Minibinder swaps against a Sphingomonadaceae heme-binding protein

A methionine at the end of a strand was the landmark of this site on a heme-binding protein from Sphingomonadaceae. A proline followed it in a loop, and a neighboring helix carried alanines, a lysine and an arginine. All structures and outcomes below were computed, and only experiments could establish whether any design binds.

Target sequence, possibly a single domain: MAVDRDAETMFSPSAKLAARLVLAAVEHGASIGVFVAASVCDTTGRPVAALMHPKAPTECAAIARDKAAVSAGFRTSTDNLFEEIAGNEALKIGLATRRGFALFGGGSPITLAGDIIGGLGVSGGSEEQDTECLQFALKTTEFIGKSPVL

Starting minibinder, 89 residues: MSERAKELLEKIRRLLEKAAKKGEKITAELIEDIIDIAREIVDLMDDDDDDSFILVIPLNPDKPPQAYIPDDGVPEEAGYIAFRIPRRR

The two are predicted to dock like this:
């Protein structure tokens, strides 16, 4: 009855879901007076959608991408990751020197039906403003879940 | 790039022009329609490329609406929306 498999199915955000997320994050930022970039990636950290507001600082697109990838890869928010390593100075220094490693708020995993399917990152305002945009997008965007087990 | 793929890119540009003429901002509904067209373009492209397709839509209001595939996958715009549509396996 059981079938052995040497491979697993992995889920990724669709381009449509990713677009809804980055639009929601960037539009919320504008509504509170902050201009941000947002990025959605799959579980491997590859970008699926990105939106850079015309008034956002130029470097924010890359930072948002890094936040999305780190949160997806470590399966936790970027500020929580920093808290998890806060007591290990060698680890903090080692990770902080790696290219593309963002350890401050504005990144979170994207979860569908209990599974992490990717990451969302936001950059352009304060850490708190970036997190607000991120949380708004995740809370207000409708997700289509996976099919129930039949 | 095939003639059909070029026609589909022009269709995307015309959708953007129509919204711009009405004074409408880019909405999730418009972008989702554009994504549907872009997926058809991916299906037509030669598979000697990367596993994914990248479409960039600049957000510069002073220029005519555009949609393009960047040569190196990096947008050169101050503001943009961009998305990757993986090939189906």
């Amino acid at each position: 009855m059981a079938v052995d498999r040497d491979a697993e199915t992995m889920f990724s955000p669709s381009a449509k879901l990713a677009a809804r997320l980055v639009l929601a994050a960037v539009e919320h930022g504008a509504s509170i007076g902050v201009f941000v970039a947002a990025s959605v990636c799959d579980t491997t950290g590859r970008p699926v959608a990105a939106l850079m507001h015309p008034k956002a600082p130029t470097e924010c697109a890359a930072i948002a991408r890094d936040k999305a990838a780190v949160s997806a890869g470590f399966r936790t928010s970027t500020d929580n990751l920093f808290e998890e390593i806060a007591g290990n100075e060698a680890l903090k220094i080692g990770l902080a020197t790696r290219r593309g490693f963002a350890l401050f708020g504005g990144g979170s995993p994207i979860t569908l039906a209990g599974d992490i399917i990717g990451g969302l990152g936001v950059s352009g305002g304060s850490e708190e403003q970036d997190t607000e945009c991120l949380q708004f997008a995740l809370k207000t965007t409708e997700f289509i879940g996976k099919s129930p087990v039949l | 790039m095939s003639e059909r793929a070029k026609e589909l890119l022009e269709k995307i540009r015309r959708l953007l022009e129509k919204a711009a003429k009405k004074g409408e901002k880019i909405t999730a509904e418009l972008i989702e329609d554009i994504i549907d067209i872009a997926r058809e373009i991916v299906d037509l492209m030669d598979d000697d490329d990367d596993d994914s397709f990248i479409l960039v839509i600049p957000l510069n209001p002073d220029k005519p609406p555009q949609a393009y595939i960047p040569d190196d996958g990096v947008p050169e715009e101050a503001g943009y929306i961009a998305f990757r549509i993986p090939r189906r396996r």

In the starting model, the binder's second strand paired with the target strand running from V48 to M52, while its second helix lay against the target's A15, K16 and R20. Each mutant was built on the current lead, initially the starting design, and compared with it. Swapped residues always belong to the binder, and the residues they touch belong to the target.

Mutant 1. I35A/E77L changed an isoleucine in the second helix that packed on the target's A15 and K16, and a loop glutamate with no steady contact. It ranked far lower. A35 still touched both residues, and L77 only grazed M52. Alanine probably filled the space against the target helix less well, although the two swaps were not separated.

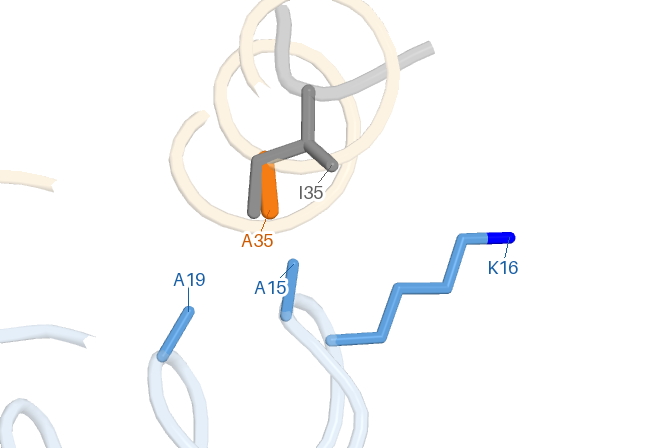
I35A is shown by the target's A15, K16 and A19, with the old side chain gray, the new one orange and target residues blue. In every panel, a dashed line is a polar contact in that particular model; a bond that most other predictions lack is treated as absent in the text.

Mutant 2. In D50Y/A82W, the loop aspartate had formed a salt bridge with the target's R46, and the strand alanine a backbone hydrogen bond with A50. The predicted effect was negative. Y50 found no steady partner. W82 kept the backbone bond and packed along P47 to A50, but the binder's Y80 lost its hold on M52. The bulky ring may have disturbed the strand pairing, and the lost salt bridge may also have counted.

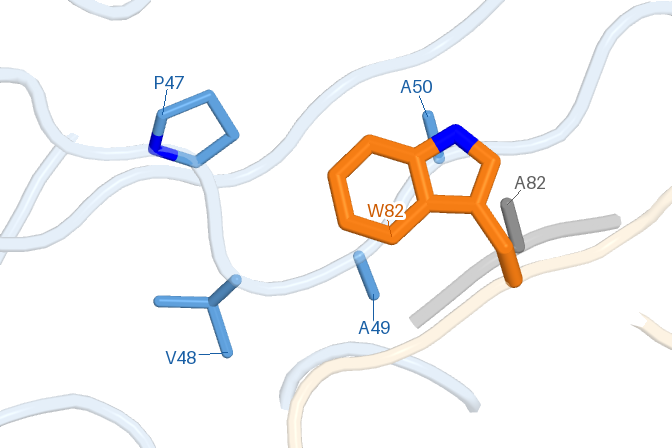
A82W is drawn with the target's P47, V48, A49 and A50.

Mutant 3. Y80M/R84G altered both ends of the paired strand. Y80 had packed on the target's M52 and bonded to its backbone. R84 had packed on R46, P47 and V48, bonded to the backbones of the latter two, and formed a salt bridge with D42. The pair was predicted to be severely damaging. No reliable binding arrangement emerged, perhaps because the strand lost an aromatic ring at one end and gained a flexible glycine at the other.

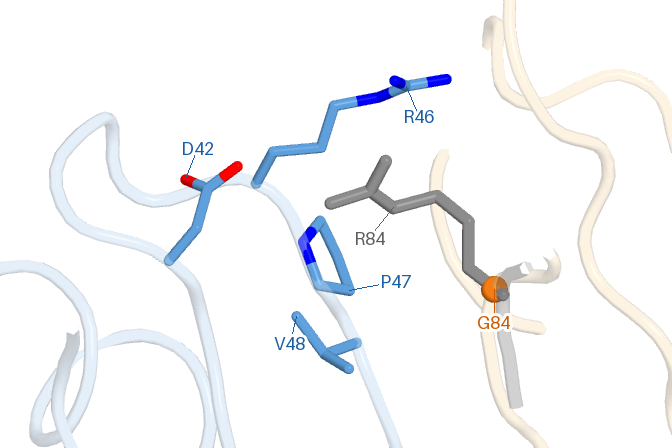
R84G appears beside the target's D42, R46, P47 and V48.

Mutant 4. A28I/Y80L replaced a helix alanine that brushed the target's R20 and L23, and the tyrosine on M52. This mutant ranked far below the current lead. I28 packed on A19, R20 and L23, but L80 made only faint contact with the target strand and lacked the backbone bond to M52. Extra packing on the helix apparently could not make up for a looser strand.

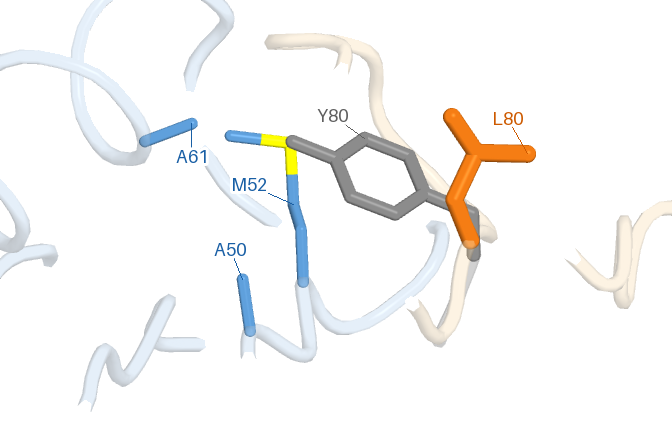
Y80L is shown with the target's A50, M52 and A61.

Mutant 5. I31L/F83I exchanged a helix isoleucine that grazed the target's A19 and L23, and a strand phenylalanine that packed on A49. It ranked higher and became the current lead. L31 packed on A19, while I83 sat lightly among A15, A19, V48 and A49. Further along, the binder's G79 gained a backbone bond with M52 and its A78 packed on P54. Isoleucine favors strands and may have let the pairing extend, but the gain belonged to both swaps together.

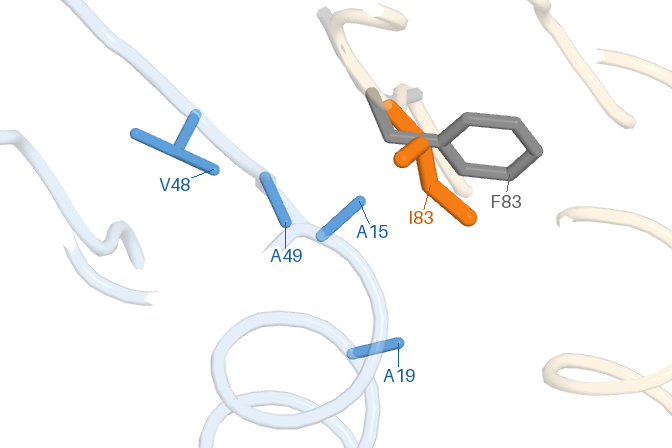
F83I is drawn among the target's A15, A19, V48 and A49.

Mutant 6. L31F/G79Y put aromatic rings in place of the leucine on the target's A19 and the glycine bonded to M52. The predicted effect was strongly negative. F31 hardly reached A19. Y79 packed on P54, but the binder's L59 and A78 lost that proline, and neither position 79 nor 80 kept its backbone bond with M52. The tyrosine may have pried this end of the strand away.

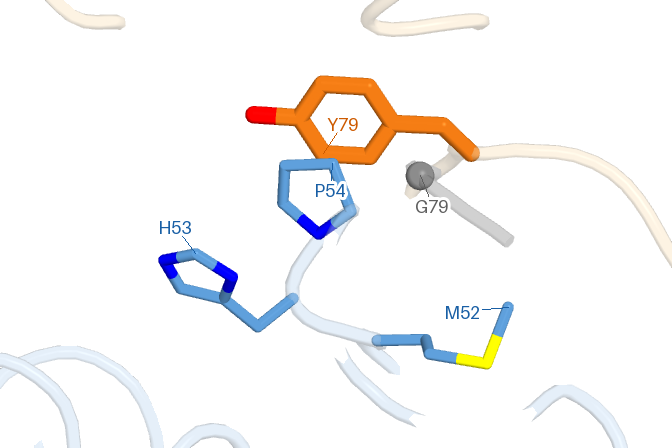
G79Y appears with the target's M52, H53 and P54.

Mutant 7. S52K/G79Y combined the same glycine swap with replacement of a serine in the first strand that hydrogen-bonded to the target's R46. It ranked much lower. K52 made no steady contact, and its positive charge would be a poor match for arginine. Y79 packed on P54 and bonded to its backbone, yet the bond from position 79 to M52 was lost again, as was packing by the binder's L59 and A78 on P54.

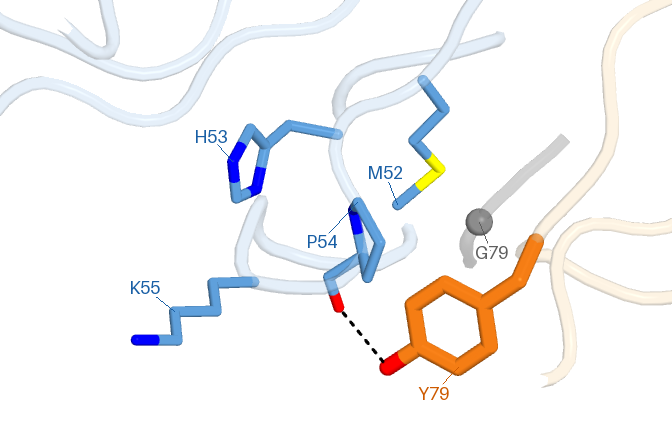
G79Y is shown beside the target's M52, H53, P54 and K55.

Mutant 8. In I26T/I83L, the loop isoleucine had skimmed the target's L23 and E27, and the strand isoleucine had lightly touched A15, A19, V48 and A49. These swaps were predicted to be highly damaging. T26 had no steady contact, L83 packed on A49, and the binder's A78 came off M52 and P54. Leucine is the same size as isoleucine but branches further from the backbone, so shape may have mattered here.

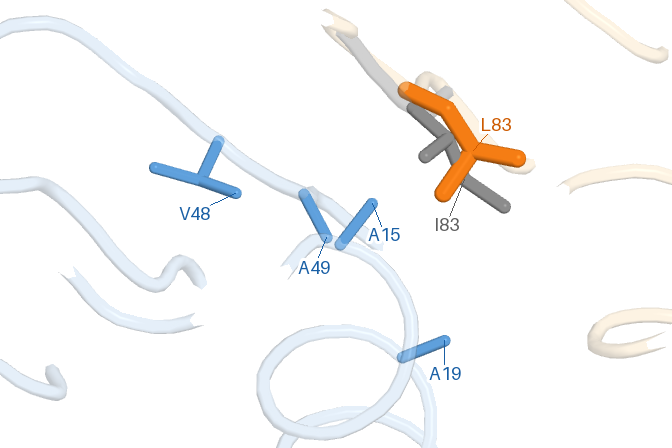
I83L is drawn with the target's A15, A19, V48 and A49.

Mutant 9. K25N/G79R changed a loop lysine with no steady contact and the glycine paired with the target's M52. The mutant fell far down the ranking. N25 stayed out of the interface. R79 packed on P54 and bonded to its backbone in place of M52, while the binder's A78 lost P54 and its Y80 stopped packing on M52. Arginine behaved much as tyrosine had, suggesting a lack of room for a side chain.

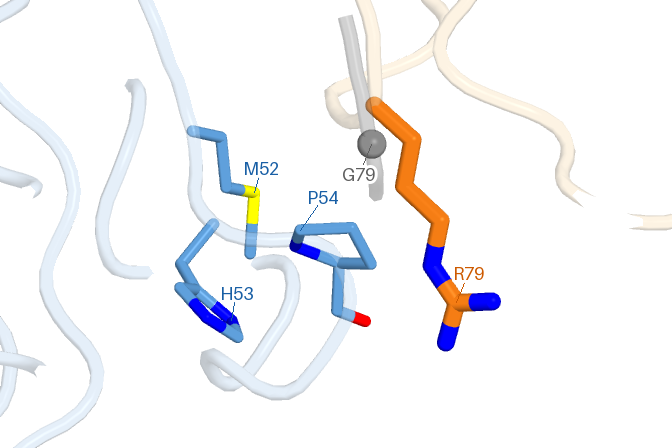
G79R appears next to the target's M52, H53 and P54.

Mutant 10. A28Y/R84W replaced the alanine near the target's R20 and L23, and the arginine that bridged to D42, packed on R46 and V48, and bonded to the backbones of P47 and V48. The pair was predicted to be tolerated, ranking about level, and was not carried forward. Y28 packed on R20 and hydrogen-bonded to it. W84 kept the V48 backbone bond and lay along P47 to A50. The new packing may have offset the lost polar contacts, including that of the binder's S52 with R46.

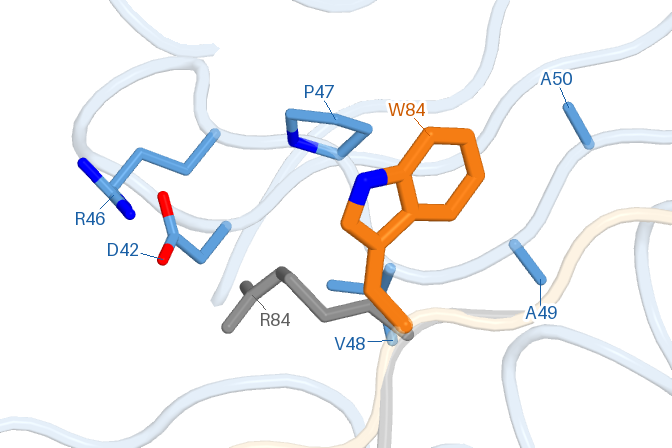
R84W is shown with the target's D42, R46, P47, V48, A49 and A50.

Mutant 11. R39Q/G79N swapped a helix arginine lying near the like charge of the target's K16, and the glycine bonded to M52. A large negative effect was predicted. Q39 had no steady contact. N79 packed on P54 without the M52 bond, and the binder's L59 and A78 again lost the proline, while its L31 left A19. Even a modest side chain at 79 seemed to outweigh any relief of charge repulsion.

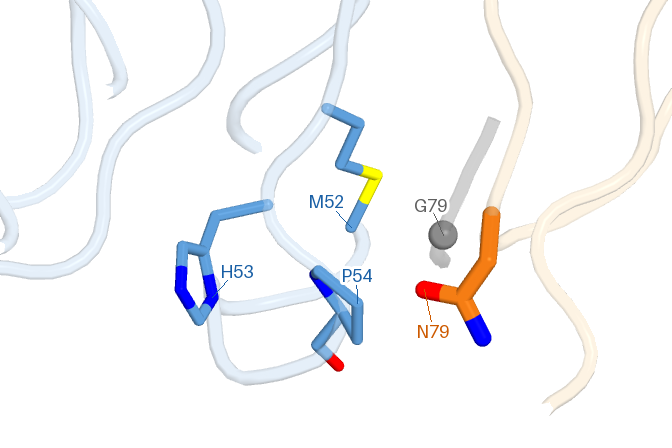
G79N is drawn beside the target's M52, H53 and P54.

Mutant 12. E32Y/I83A changed the helix glutamate that packed on the target's K16 and R20 and formed a salt bridge with R20, plus the isoleucine between the target's helix and strand. It ranked far lower. The complex could not be modelled with confidence, so no contacts explained the drop. Alanine may have left a gap in a nonpolar patch, but the tyrosine could not be ruled out.

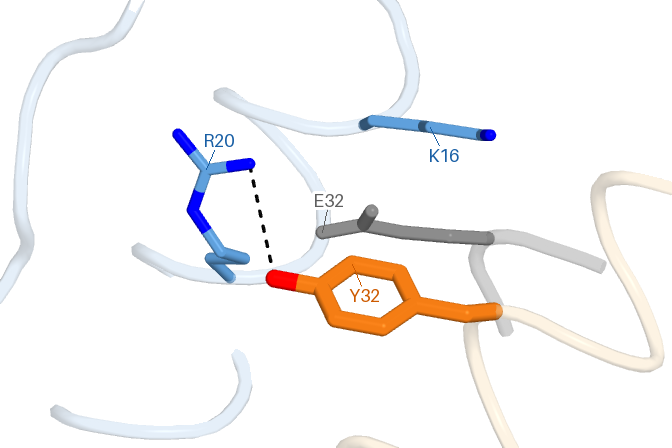
E32Y appears with the target's K16 and R20.

Mutant 13. E32M/Y80W replaced that same glutamate and the tyrosine that packed on the target's M52 and bonded to its backbone. The combination was predicted to be advantageous and became the current lead. M32 gave up the salt bridge but still packed on K16 and R20. W80 kept the backbone bond and spread over A50, M52 and A61. The binder's L59 gained L51, though its L31 eased off A19. The larger ring plausibly covered this nonpolar patch better, although neither swap was tried alone.

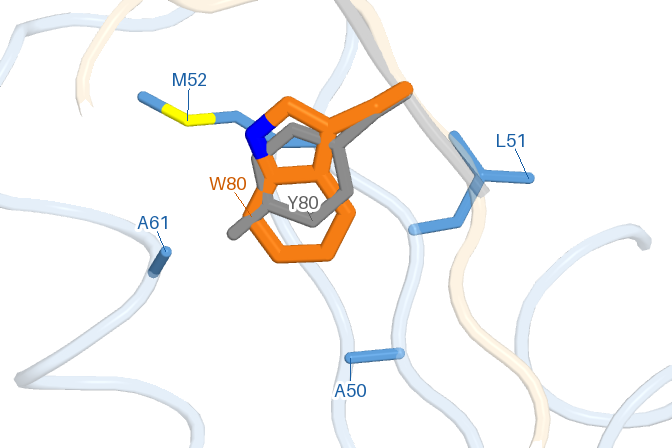
Y80W is shown against the target's A50, L51, M52 and A61.

Mutant 14. I81S/I83Q put polar side chains in place of strand isoleucines that packed on the target's L51 and A15, respectively. It ranked far beneath the current lead. No dependable pose was found. Both positions had faced nonpolar surface, where serine and glutamine would be costly to bury, and the swaps may also have weakened the binder's own strand.

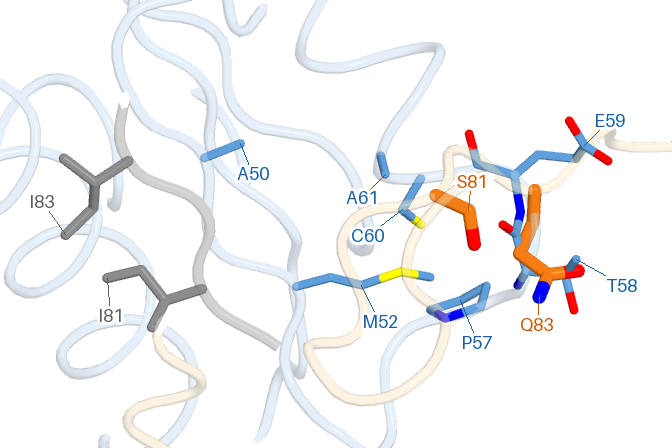
I81S/I83Q is laid onto the earlier design's pose, with the target's A50, M52 and P57 through A61 drawn.

Mutant 15. K11E/M32D changed a lysine in the first helix with no steady contact, and the methionine on the target's K16 and R20. The predicted effect was about neutral, and the current lead stayed. E11 remained out of contact. D32 packed only on K16 and formed no salt bridge, suggesting that methionine's reach to R20 was not essential.

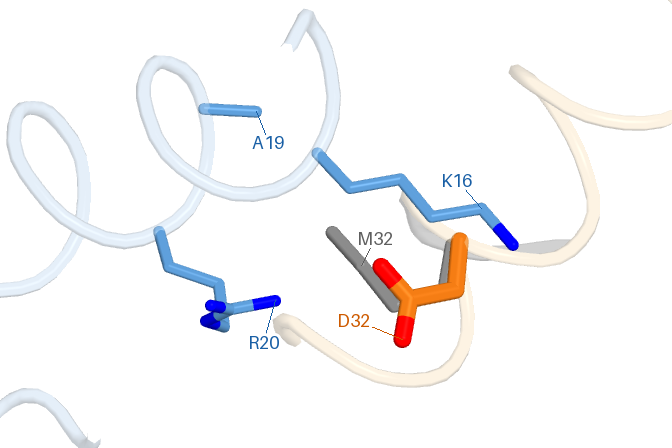
M32D is drawn with the target's K16, A19 and R20.

Mutant 16. R13Q/M32D paired the same replacement of the methionine on K16 and R20 with a swap of a first-helix arginine that had no steady contact. This one ranked lower. Q13 stayed clear of the target, D32 again packed on K16, and the binder's A28 picked up R20. The contacts did not explain the difference from the previous mutant.

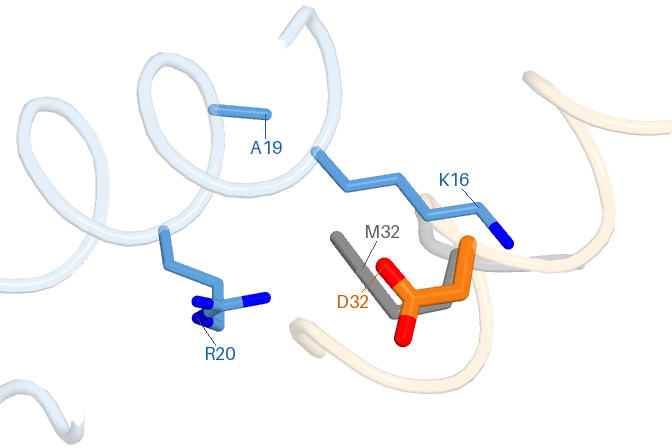
M32D appears beside the target's K16, A19 and R20.

Mutant 17. M32G/R84Y replaced that methionine and the arginine that packed on the target's R46 and V48 and bonded to the P47 and V48 backbones. Both swaps together were predicted to be tolerated, with no clear gain, and neither was kept. G32 only brushed K16. Y84 packed on P47 and V48 and preserved the V48 backbone bond, as tryptophan had. That bond and a sizable side chain may have mattered more than charge at 84.

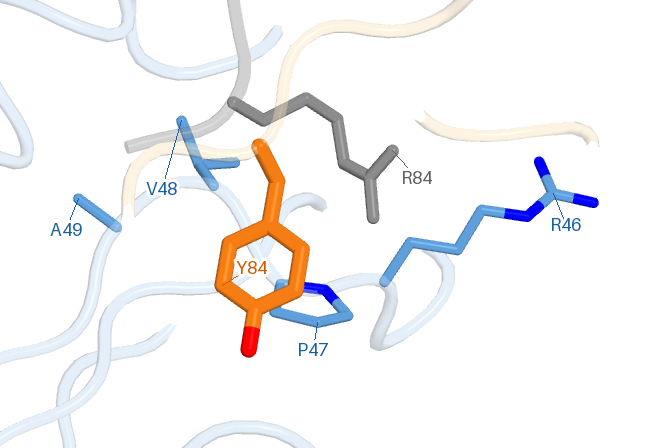
R84Y is shown with the target's R46, P47, V48 and A49.

Mutant 18. In L31M/N60W, the helix leucine had lightly touched the target's A19 and L23, and the loop asparagine had grazed P54. The prediction was sharply negative. M31 packed on L23, but W60 found no steady contact, and the binder's L59 and A78 lost their packing on L51 and M52, respectively. Tryptophan may have distorted the loop holding L59, though the methionine could also have contributed.

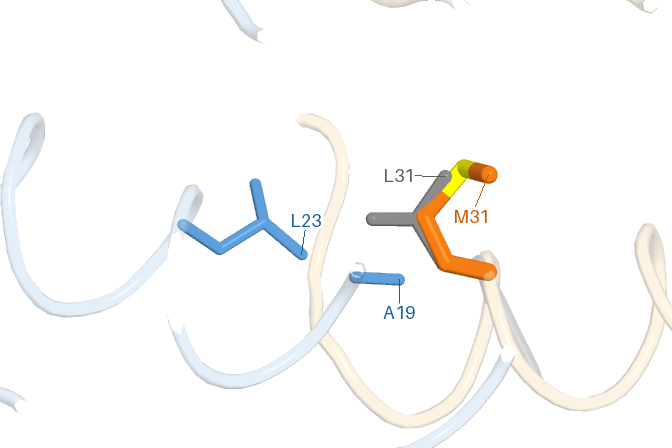
L31M is drawn next to the target's A19 and L23.

Mutant 19. D36E/I83L lengthened a helix aspartate that formed a salt bridge with the target's K16, and changed the isoleucine packed on A15. It ranked much lower. E36 kept the salt bridge and added packing on K16. L83 lost A15 and only skimmed A19, V48 and A49, and the binder's L59 left L51. With leucine at 83 now in two poor mutants, isoleucine's shape looked the likelier explanation, although leucine was never tried alone.

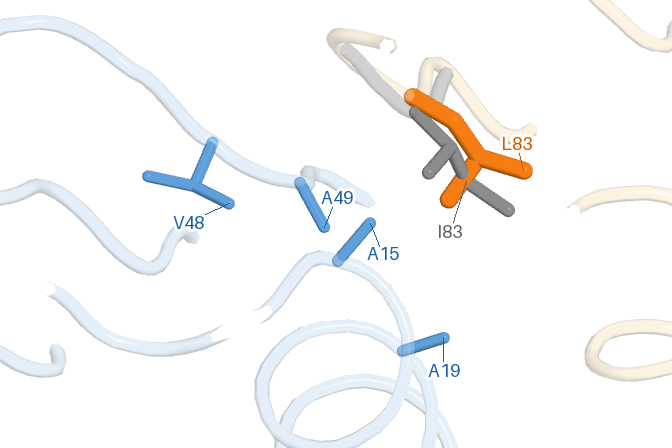
I83L appears among the target's A15, A19, V48 and A49.

The best design overall was mutant 13, carrying I31L/E32M/Y80W/F83I. It ranked higher than the start, and its interface was predicted with confidence.

Final sequence: MSERAKELLEKIRRLLEKAAKKGEKITAELLMDIIDIAREIVDLMDDDDDDSFILVIPLNPDKPPQAYIPDDGVPEEAGWIAIRIPRRR

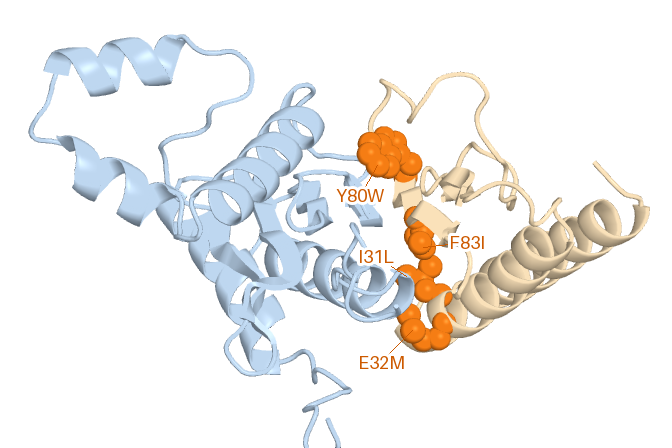
The whole final complex shows the target in pale blue and the binder in pale orange, with side chains that differ from the start as orange spheres.

The predictions favored a binder strand paired closely with the target's, through backbone bonds from G79 and W80 to M52, from A82 to A50, and from R84 to V48. Along it, they favored glycine at 79, a large aromatic at 80 over the target's A50, M52 and A61, and isoleucines at 81 and 83 against L51 and A15. Alanine was the safer choice at 82. Position 84 accepted arginine or an aromatic ring in the combinations tried.

Around the strand, the favored design packed L59 and A78 on the target's P54 and bonded S52 to R46. Its second helix set the nonpolar I35 against A15 and K16, and the acidic D36 beside K16, with leucine retained at 31. Position 32 appeared more forgiving and needed no salt bridge.

The predictions argued against tyrosine, arginine or asparagine at 79, smaller nonaromatic residues at 80, leucine or alanine at 83, polar residues at 81 and 83 together, and glycine at 84. Because every swap came in a pair, these preferences were inferences, firmest where a pattern recurred. Mutants that gained contacts while loosening the strand around the target's M52 and P54 consistently ranked lower.